Target, a HicB family protein from an unclassified Paenibacillus: MTAQNNINELQFQVMIEGDAAENDFIAYIPALRLGARGETLAEVRENAKDLLLMELEARIRDGRGIPADNNAKMEMIQISLPVTK

Starting antibody Fv: VH: EVQLQESGPSLVKPSQTLSLTCSVTGDSTSFGFWSWIRKFPGNKLEYMGYILLDGKARYHPSLKSRISITRDTSKNQHYLQLSSVTTEDTATYYCANGFLAYWGEGTLVTVSA VL: DIVLTQSPATLSVTPGDSVSLSCRASQSVFKQLHWYQQKSHESPRLLIKYISELESGIPSRFSGSGSGTDFTLSINSVETEDFGMYFCQQSLVPPSTFGGGTKLEIK

Computed backbone of the complex, before any changes:
Amino acid sequence: MTAQNNINELQFQVMIEGDAAENDFIAYIPALRLGARGETLAEVRENAKDLLLMELEARIRDGRGIPADNNAKMEMIQISLPVTK
Amino acid sequence: EVQLQESGPSLVKPSQTLSLTCSVTGDSTSFGFWSWIRKFPGNKLEYMGYILLDGKARYHPSLKSRISITRDTSKNQHYLQLSSVTTEDTATYYCANGFLAYWGEGTLVTVSA
Amino acid sequence: DIVLTQSPATLSVTPGDSVSLSCRASQSVFKQLHWYQQKSHESPRLLIKYISELESGIPSRFSGSGSGTDFTLSINSVETEDFGMYFCQQSLVPPSTFGGGTKLEIK
């Protein structure tokens, strides 16, 4: 990784789900296919950011490119469920 | 190739502050983030914390009240300070990069009166 | 904290045997499970990251598998330089934790 004076701002989609009553949040980062966990919303955001920084630096060190964040979608899919007995 | 080396005292008295230095040499494109890990007698490993490029440090919750990890980018060094040590802090201390791909040689620190 | 339980604690084998080392997590660690080797008088060495990604320079006789809570490190045809301690580590849930280790020793 080459240190540069003009650091680029990068954005990645992060899906966060959680239950504040259970002190349990999880963040999933589609571009990396990795996750982070934390006890609060603030903590899981920080852990996700740390994970992104660590993984991107590792990829750059290994000569791999920065992953594209353009294939993630959130969709509603309709299904029909027969009434069960 | 990145190389890491711990340095500091091998003997510390209870209630004192343990201070260690990690010196990083080699390929500057591998500079990123640094971790401290310790291995207790009995082969138990504990991840103590890490510091990122932006200077933010994150710590194991059980150590948070008495641990500090800092860095000096001009010297390619990062530092561990652990205050109020007890004999239970006797361990081999390692520095490593944040993904733990490169480890220092380790330094045994004994806490004893 | 996520507890990682490694079994067996000690595994005695003859060079040439194939072995499997187990790591079980107290809750799901997703894909964030890594394996390290530590030989006597050496520092730990990263073998495998993210369950199955072999680290550069690690012999292909090492492999990893598993998902969720159950993970396995396999060594196909153990060589004499493979004896030592093996640790798993999870990096999903802070604090990051290590397993208690499996000692691979010569029979």

The site has a helical part, with acidic Glu46, Asp50, Glu55 and Glu57 around Met54, and a strand part that includes Ile26, Tyr28 and Arg33 through Arg37. The heavy chain sits against the helical part, while the light chain covers the strands and reaches across to Glu55 and Asp62.

Antibody residues carry H: or L: and are numbered sequentially along each chain; unprefixed residues belong to the target. Each design is compared with the parent, the best design so far. Every structure and binding outcome here is computed, not measured.

## Design 1: CDR-H1 and CDR-H2

H:F33Y + H:R58H underperforms in silico. In the parent, H:Phe33 packs on Met54 and H:Arg58 forms a salt bridge with Asp50. The design yields no reliable model of the complex, so either the added hydroxyl or the shorter, mostly neutral histidine could be responsible.

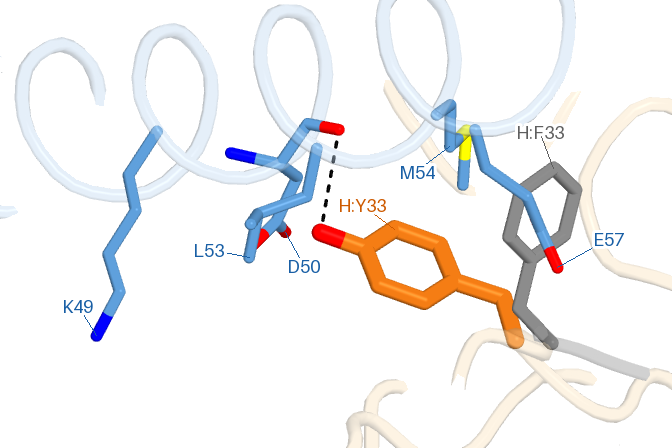
H:F33Y near Asp50, Leu53 and Met54, with the old side chain gray, the new one orange and target residues blue. Throughout, dashed lines are the polar contacts of just the one model drawn; the text goes by what most predictions agree on, which may be fewer bonds.

## Design 2: CDR-H1 and CDR-L3

H:G32F + L:L92Q leaves predicted binding unchanged. Where glycine only grazes Glu57, H:Phe32 packs on Leu56, Glu57 and Ile60, and its backbone hydrogen-bonds to Glu57. Meanwhile L:Gln92 still touches Ala36 and Arg37 but loses leucine's packing on Gly35 and backbone bond to Arg37. Gains and losses may cancel.

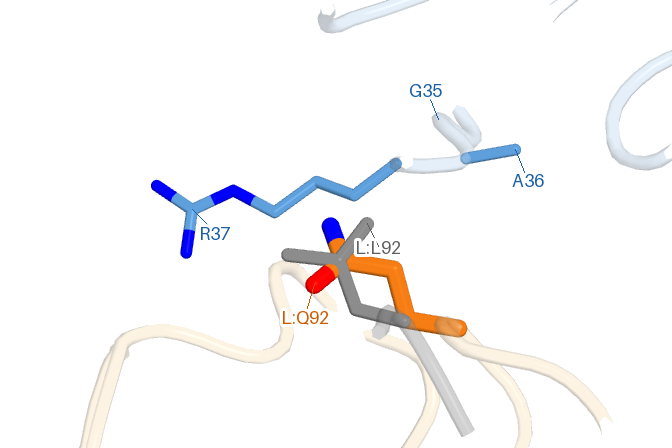
L:L92Q beside Gly35, Ala36 and Arg37.

## Design 3: CDR-L3

L:V93E ranks level with the parent. Glutamate keeps valine's packing on Arg37 and adds a salt bridge, while L:Phe30 shifts from Tyr28 and Leu34 toward Ile26. The charge pair may barely repay the cost of shedding water.

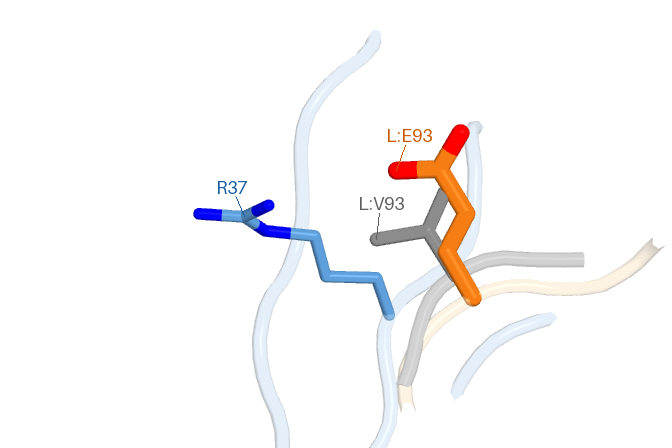
L:V93E next to Arg37.

## Design 4: CDR-L3

Predicted binding improves with L:L92F, and this design becomes the parent. Like leucine, phenylalanine packs on Gly35, Ala36 and Arg37 and makes the backbone bond to Arg37. Nearby, L:Lys31 gains a hydrogen bond to the Arg33 backbone. Glycine and alanine leave the strand surface open, and a broad, flat ring plausibly covers it better.

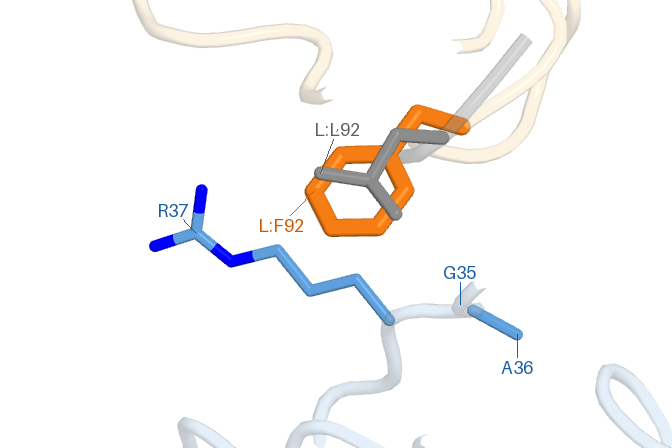
L:L92F against Gly35, Ala36 and Arg37.

## Design 5: CDR-H2

H:R58K makes no clear difference to the ranking. Lysine preserves arginine's salt bridge with Asp50 and adds a hydrogen bond to Asn47, while H:Leu52 loses its packing on Asp50. Either positive side chain seems to serve.

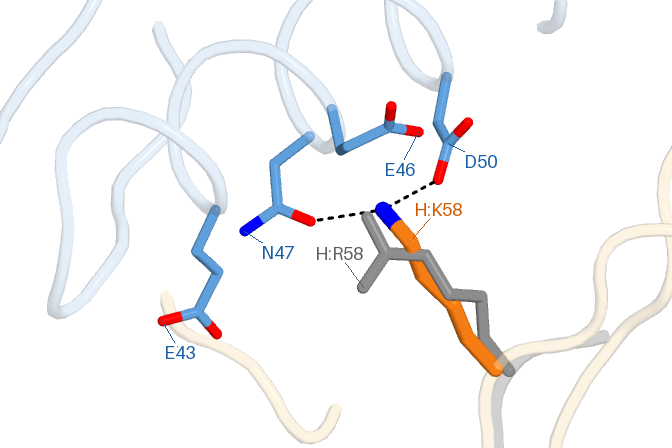
H:R58K among Glu43, Glu46, Asn47 and Asp50.

## Design 6: CDR-H3 and CDR-L1

With H:F99L + L:K31N, predicted binding holds steady. H:Leu99 packs on Met54 where phenylalanine packs on Ala58, trading one hydrophobic contact for another. L:Asn31 keeps lysine's hydrogen bond to the Arg33 backbone, which evidently needs no charge.

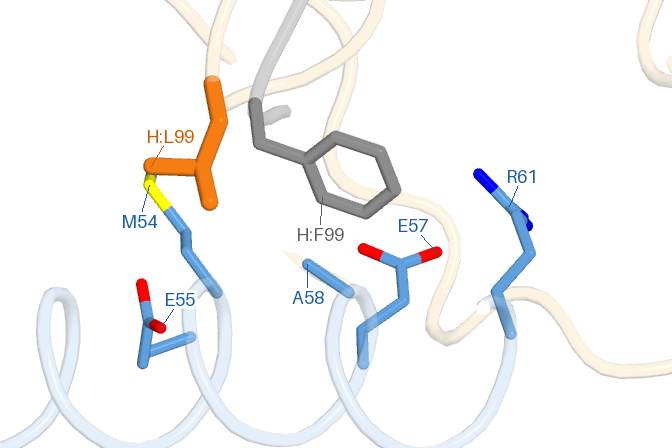
H:F99L near Met54, Ala58 and Arg61.

## Design 7: CDR-H1 and CDR-H2

H:S28D + H:L53I ranks about the same as the parent. Serine only brushes Arg61; H:Asp28 hydrogen-bonds to it through the backbone but forms no salt bridge. H:Ile53 just reaches the target's Leu53, where the original leucine has no lasting contact. Both positions appear peripheral.

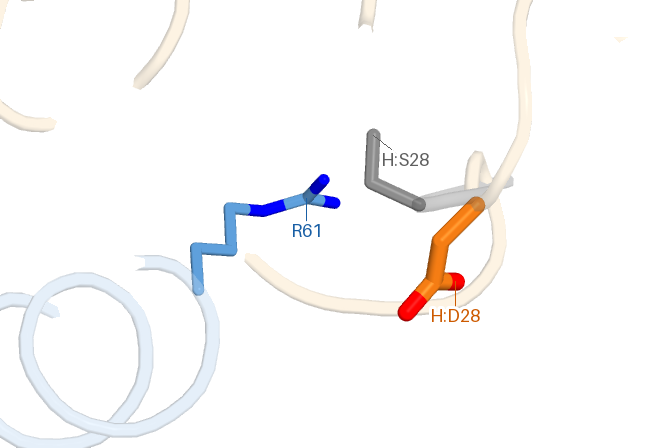
H:S28D beside Arg61.

## Design 8: CDR-H1

Predicted binding is unchanged by H:F31S. The ring packs on Leu56 and Glu57, whereas serine scarcely reaches Glu57. That packing apparently contributes little.

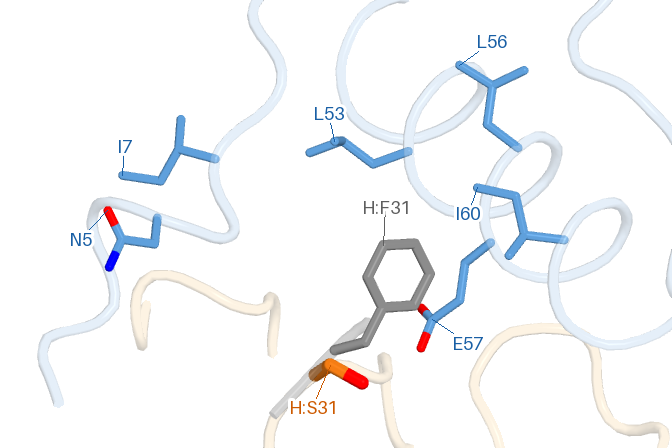
H:F31S near Leu56, Glu57 and Ile60.

## Design 9: CDR-H1 and CDR-H3

H:S30I + H:N97S performs on a par with the parent in silico. H:Ile30 packs on Ile60 and Arg61, where serine makes no stable contact, and H:Ser97 gives up asparagine's faint touch on Glu57 and Arg61. As in design 2, extra packing at this end of the helix brings no net gain.

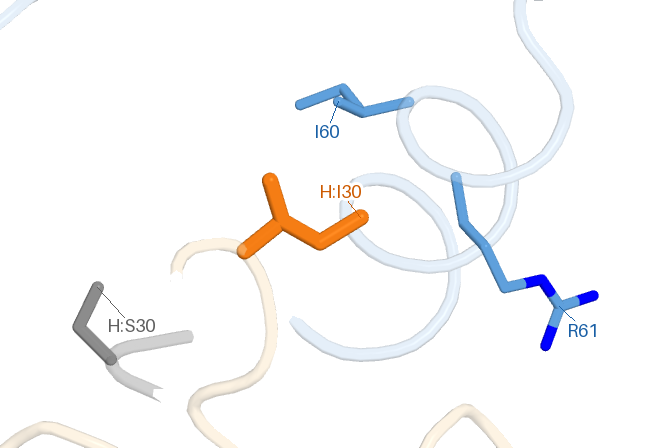
H:S30I by Ile60 and Arg61, with the old binder laid onto the new pose.

## Design 10: CDR-L1 and CDR-L3

L:F30Q + L:P94N reduces predicted binding. L:Phe30 lies across Tyr28, Leu34 and Gly35, while glutamine merely skims Ile26. L:Asn94 turns proline's marginal contact with Asn47 into a hydrogen bond, but L:Gln27 and L:Lys31 lose theirs to the target. Uncovering the hydrophobic patch is a likely cost, though this pair cannot separate the two mutations.

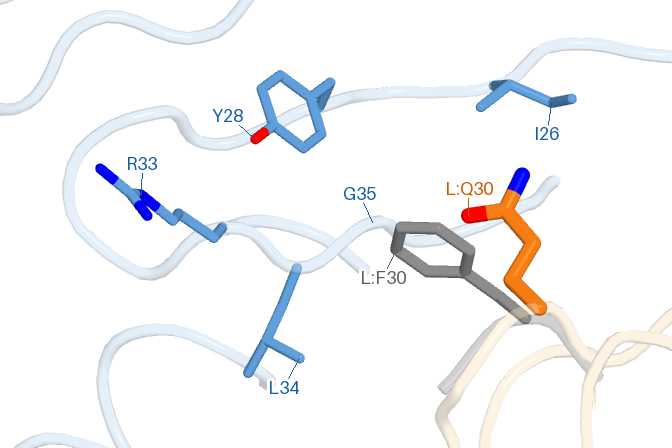
L:F30Q over Ile26, Tyr28, Leu34 and Gly35.

## Design 11: CDR-L1 and CDR-L3

L:Q32N + L:F92L ranks far lower, and no dependable pose emerges. The leucine simply restores the starting residue, so this is the starting Fv with only L:Gln32 changed, which implicates the asparagine. Glutamine hydrogen-bonds to the Gly35 backbone, and an amide one carbon shorter probably cannot reach.

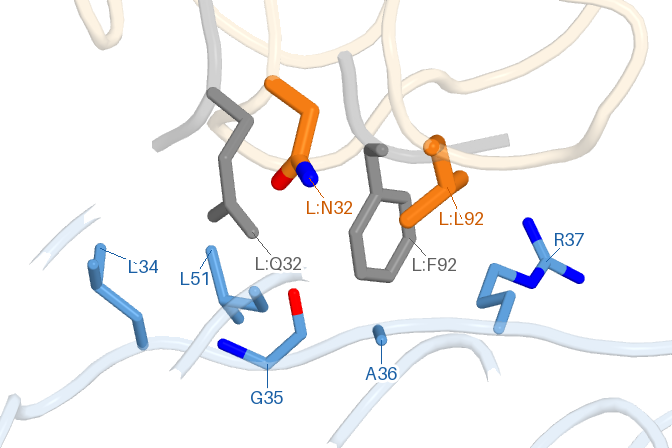
L:Q32N + L:F92L near Leu34, Gly35, Ala36 and Arg37.

## Design 12: CDR-H2 and CDR-L3

H:R58Y + L:V93W underperforms badly in silico, with no trustworthy pose to inspect. Tyrosine cannot replace the salt bridge from H:Arg58 to Asp50, and tryptophan may be too bulky where L:Val93 meets Arg37. Design 1 also removes this arginine and falls behind, suggesting that the charge matters, but both carry a second mutation.

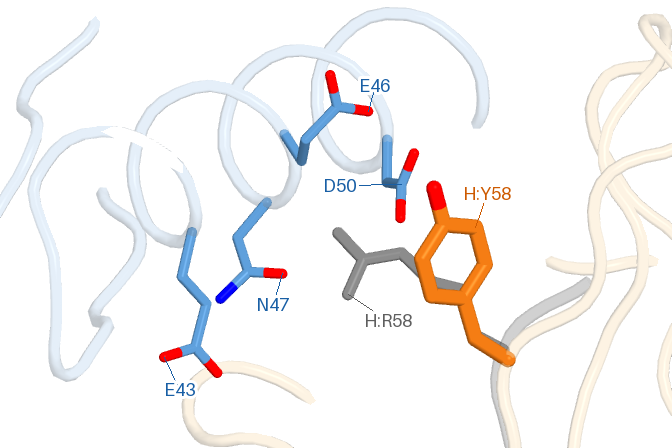
H:R58Y near Glu46, Asn47 and Asp50, with the variant laid onto the earlier design's pose.

## Design 13: CDR-H2 and CDR-L1

The ranking stays about the same for H:D54K + L:Q27M. Neither aspartate nor lysine at H:54 engages the target. L:Met27 drops glutamine's hydrogen bond to Arg37, and L:Lys31 loses its bond to Arg33, so both bonds look dispensable.

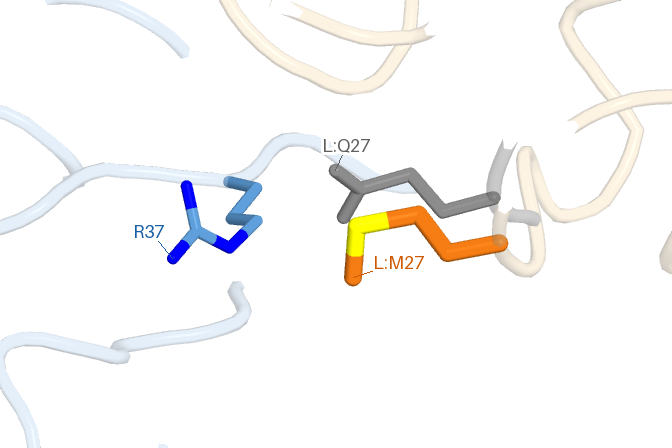
L:Q27M near Arg37.

## Design 14: CDR-L2

L:Y50R ranks lower than the parent. Arginine still packs on Leu34 and replaces tyrosine's hydrogen bond to Glu55 with a salt bridge, but it also brings positive charge close to Arg64. Elsewhere, H:Lys56 ends up near the target's Lys49. Repulsion and the missing ring may outweigh the new charge pair.

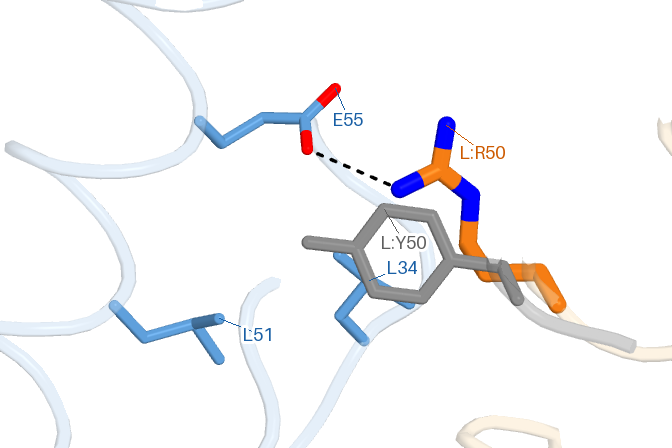
L:Y50R by Leu34, Leu51 and Glu55.

## Design 15: CDR-H1 and CDR-H2

H:G32N + H:L52R outperforms the parent by a wide margin in silico and takes its place. Glycine hardly meets Glu57, but H:Asn32 packs on it and hydrogen-bonds through both backbone and side chain. H:Arg52 replaces leucine's packing on Asp50 with salt bridges to Glu46 and Asp50, despite lying near Lys49. Both mutations give acidic residues polar partners, which plausibly explains the gain; their individual shares are unknown.

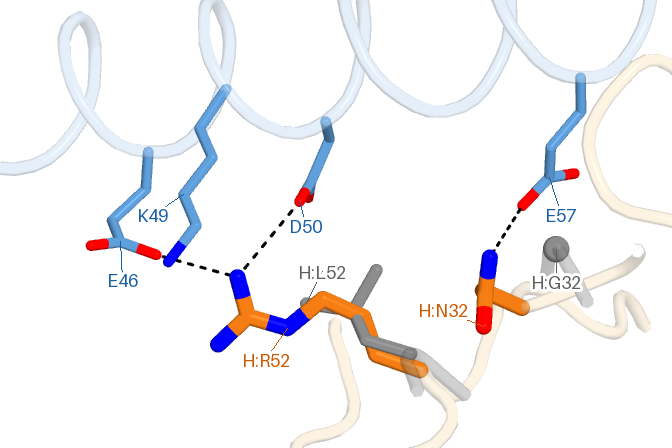
H:G32N + H:L52R with Glu46, Lys49, Asp50 and Glu57.

## Design 16: CDR-L1

Predicted binding is reduced by L:F30S. Serine keeps none of the ring's packing on Tyr28, Leu34 and Gly35. This single mutation supports the reading of design 10 that the patch needs hydrophobic cover.

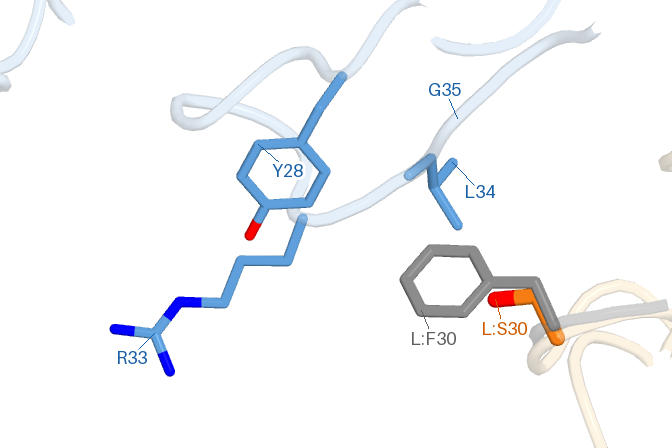
L:F30S near Tyr28, Leu34 and Gly35.

## Design 17: CDR-H2 and CDR-L3

H:R58K + L:V93T ranks higher and is carried forward. H:Lys58 keeps arginine's hydrogen bond to Asn47 but pairs with Glu46 instead of Asp50, while H:Arg52 releases Glu46 and holds Asp50. L:Thr93 packs on Arg37 as valine does. H:R58K alone is neutral in design 5, so the gain could come from a better division of charges now that H:Arg52 is present, from the threonine, or from both.

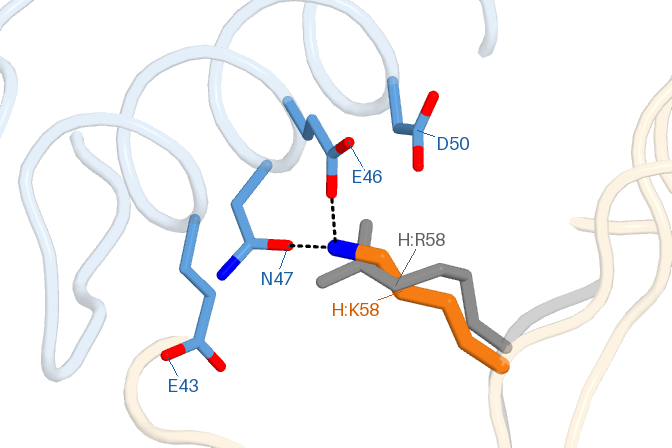
H:R58K among Glu43, Glu46, Asn47 and Asp50.

## What the target wants

The best design overall is design 17, which carries H:G32N + H:L52R + H:R58K + L:L92F + L:V93T. It ranks far above the start and has a confidently predicted interface.

Final sequence: VH: EVQLQESGPSLVKPSQTLSLTCSVTGDSTSFNFWSWIRKFPGNKLEYMGYIRLDGKAKYHPSLKSRISITRDTSKNQHYLQLSSVTTEDTATYYCANGFLAYWGEGTLVTVSA VL: DIVLTQSPATLSVTPGDSVSLSCRASQSVFKQLHWYQQKSHESPRLLIKYISELESGIPSRFSGSGSGTDFTLSINSVETEDFGMYFCQQSFTPPSTFGGGTKLEIK

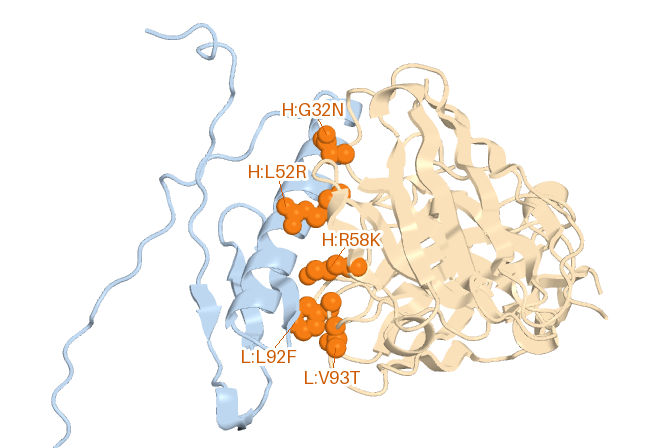
The whole final complex, with the target pale blue, the binder pale orange and side chains that differ from the start as orange spheres.

Along the helix, the predictions favor positive charge and hydrogen-bond donors: H:Arg52 for Asp50, H:Lys56 and H:Lys58 for Glu46, and H:Asn32 for Glu57, although the new residues earn their place only in paired mutations. H:Phe33 and H:Tyr50 cover Met54 in between.

On the strands, they favor aromatic rings at L:30 and L:92, glutamine at L:32 to reach the Gly35 backbone, and tyrosine at L:50 against Leu34 and Glu55. A modest side chain suffices at L:93.

The changes to avoid are polar replacements for L:Phe30, a shortened L:Gln32 and arginine at L:50, near Arg64. Losing the charge at H:58 and putting tryptophan at L:93 are suspect too. Extra packing around Ile60, or a salt bridge to Arg37, brings no predicted benefit in these designs.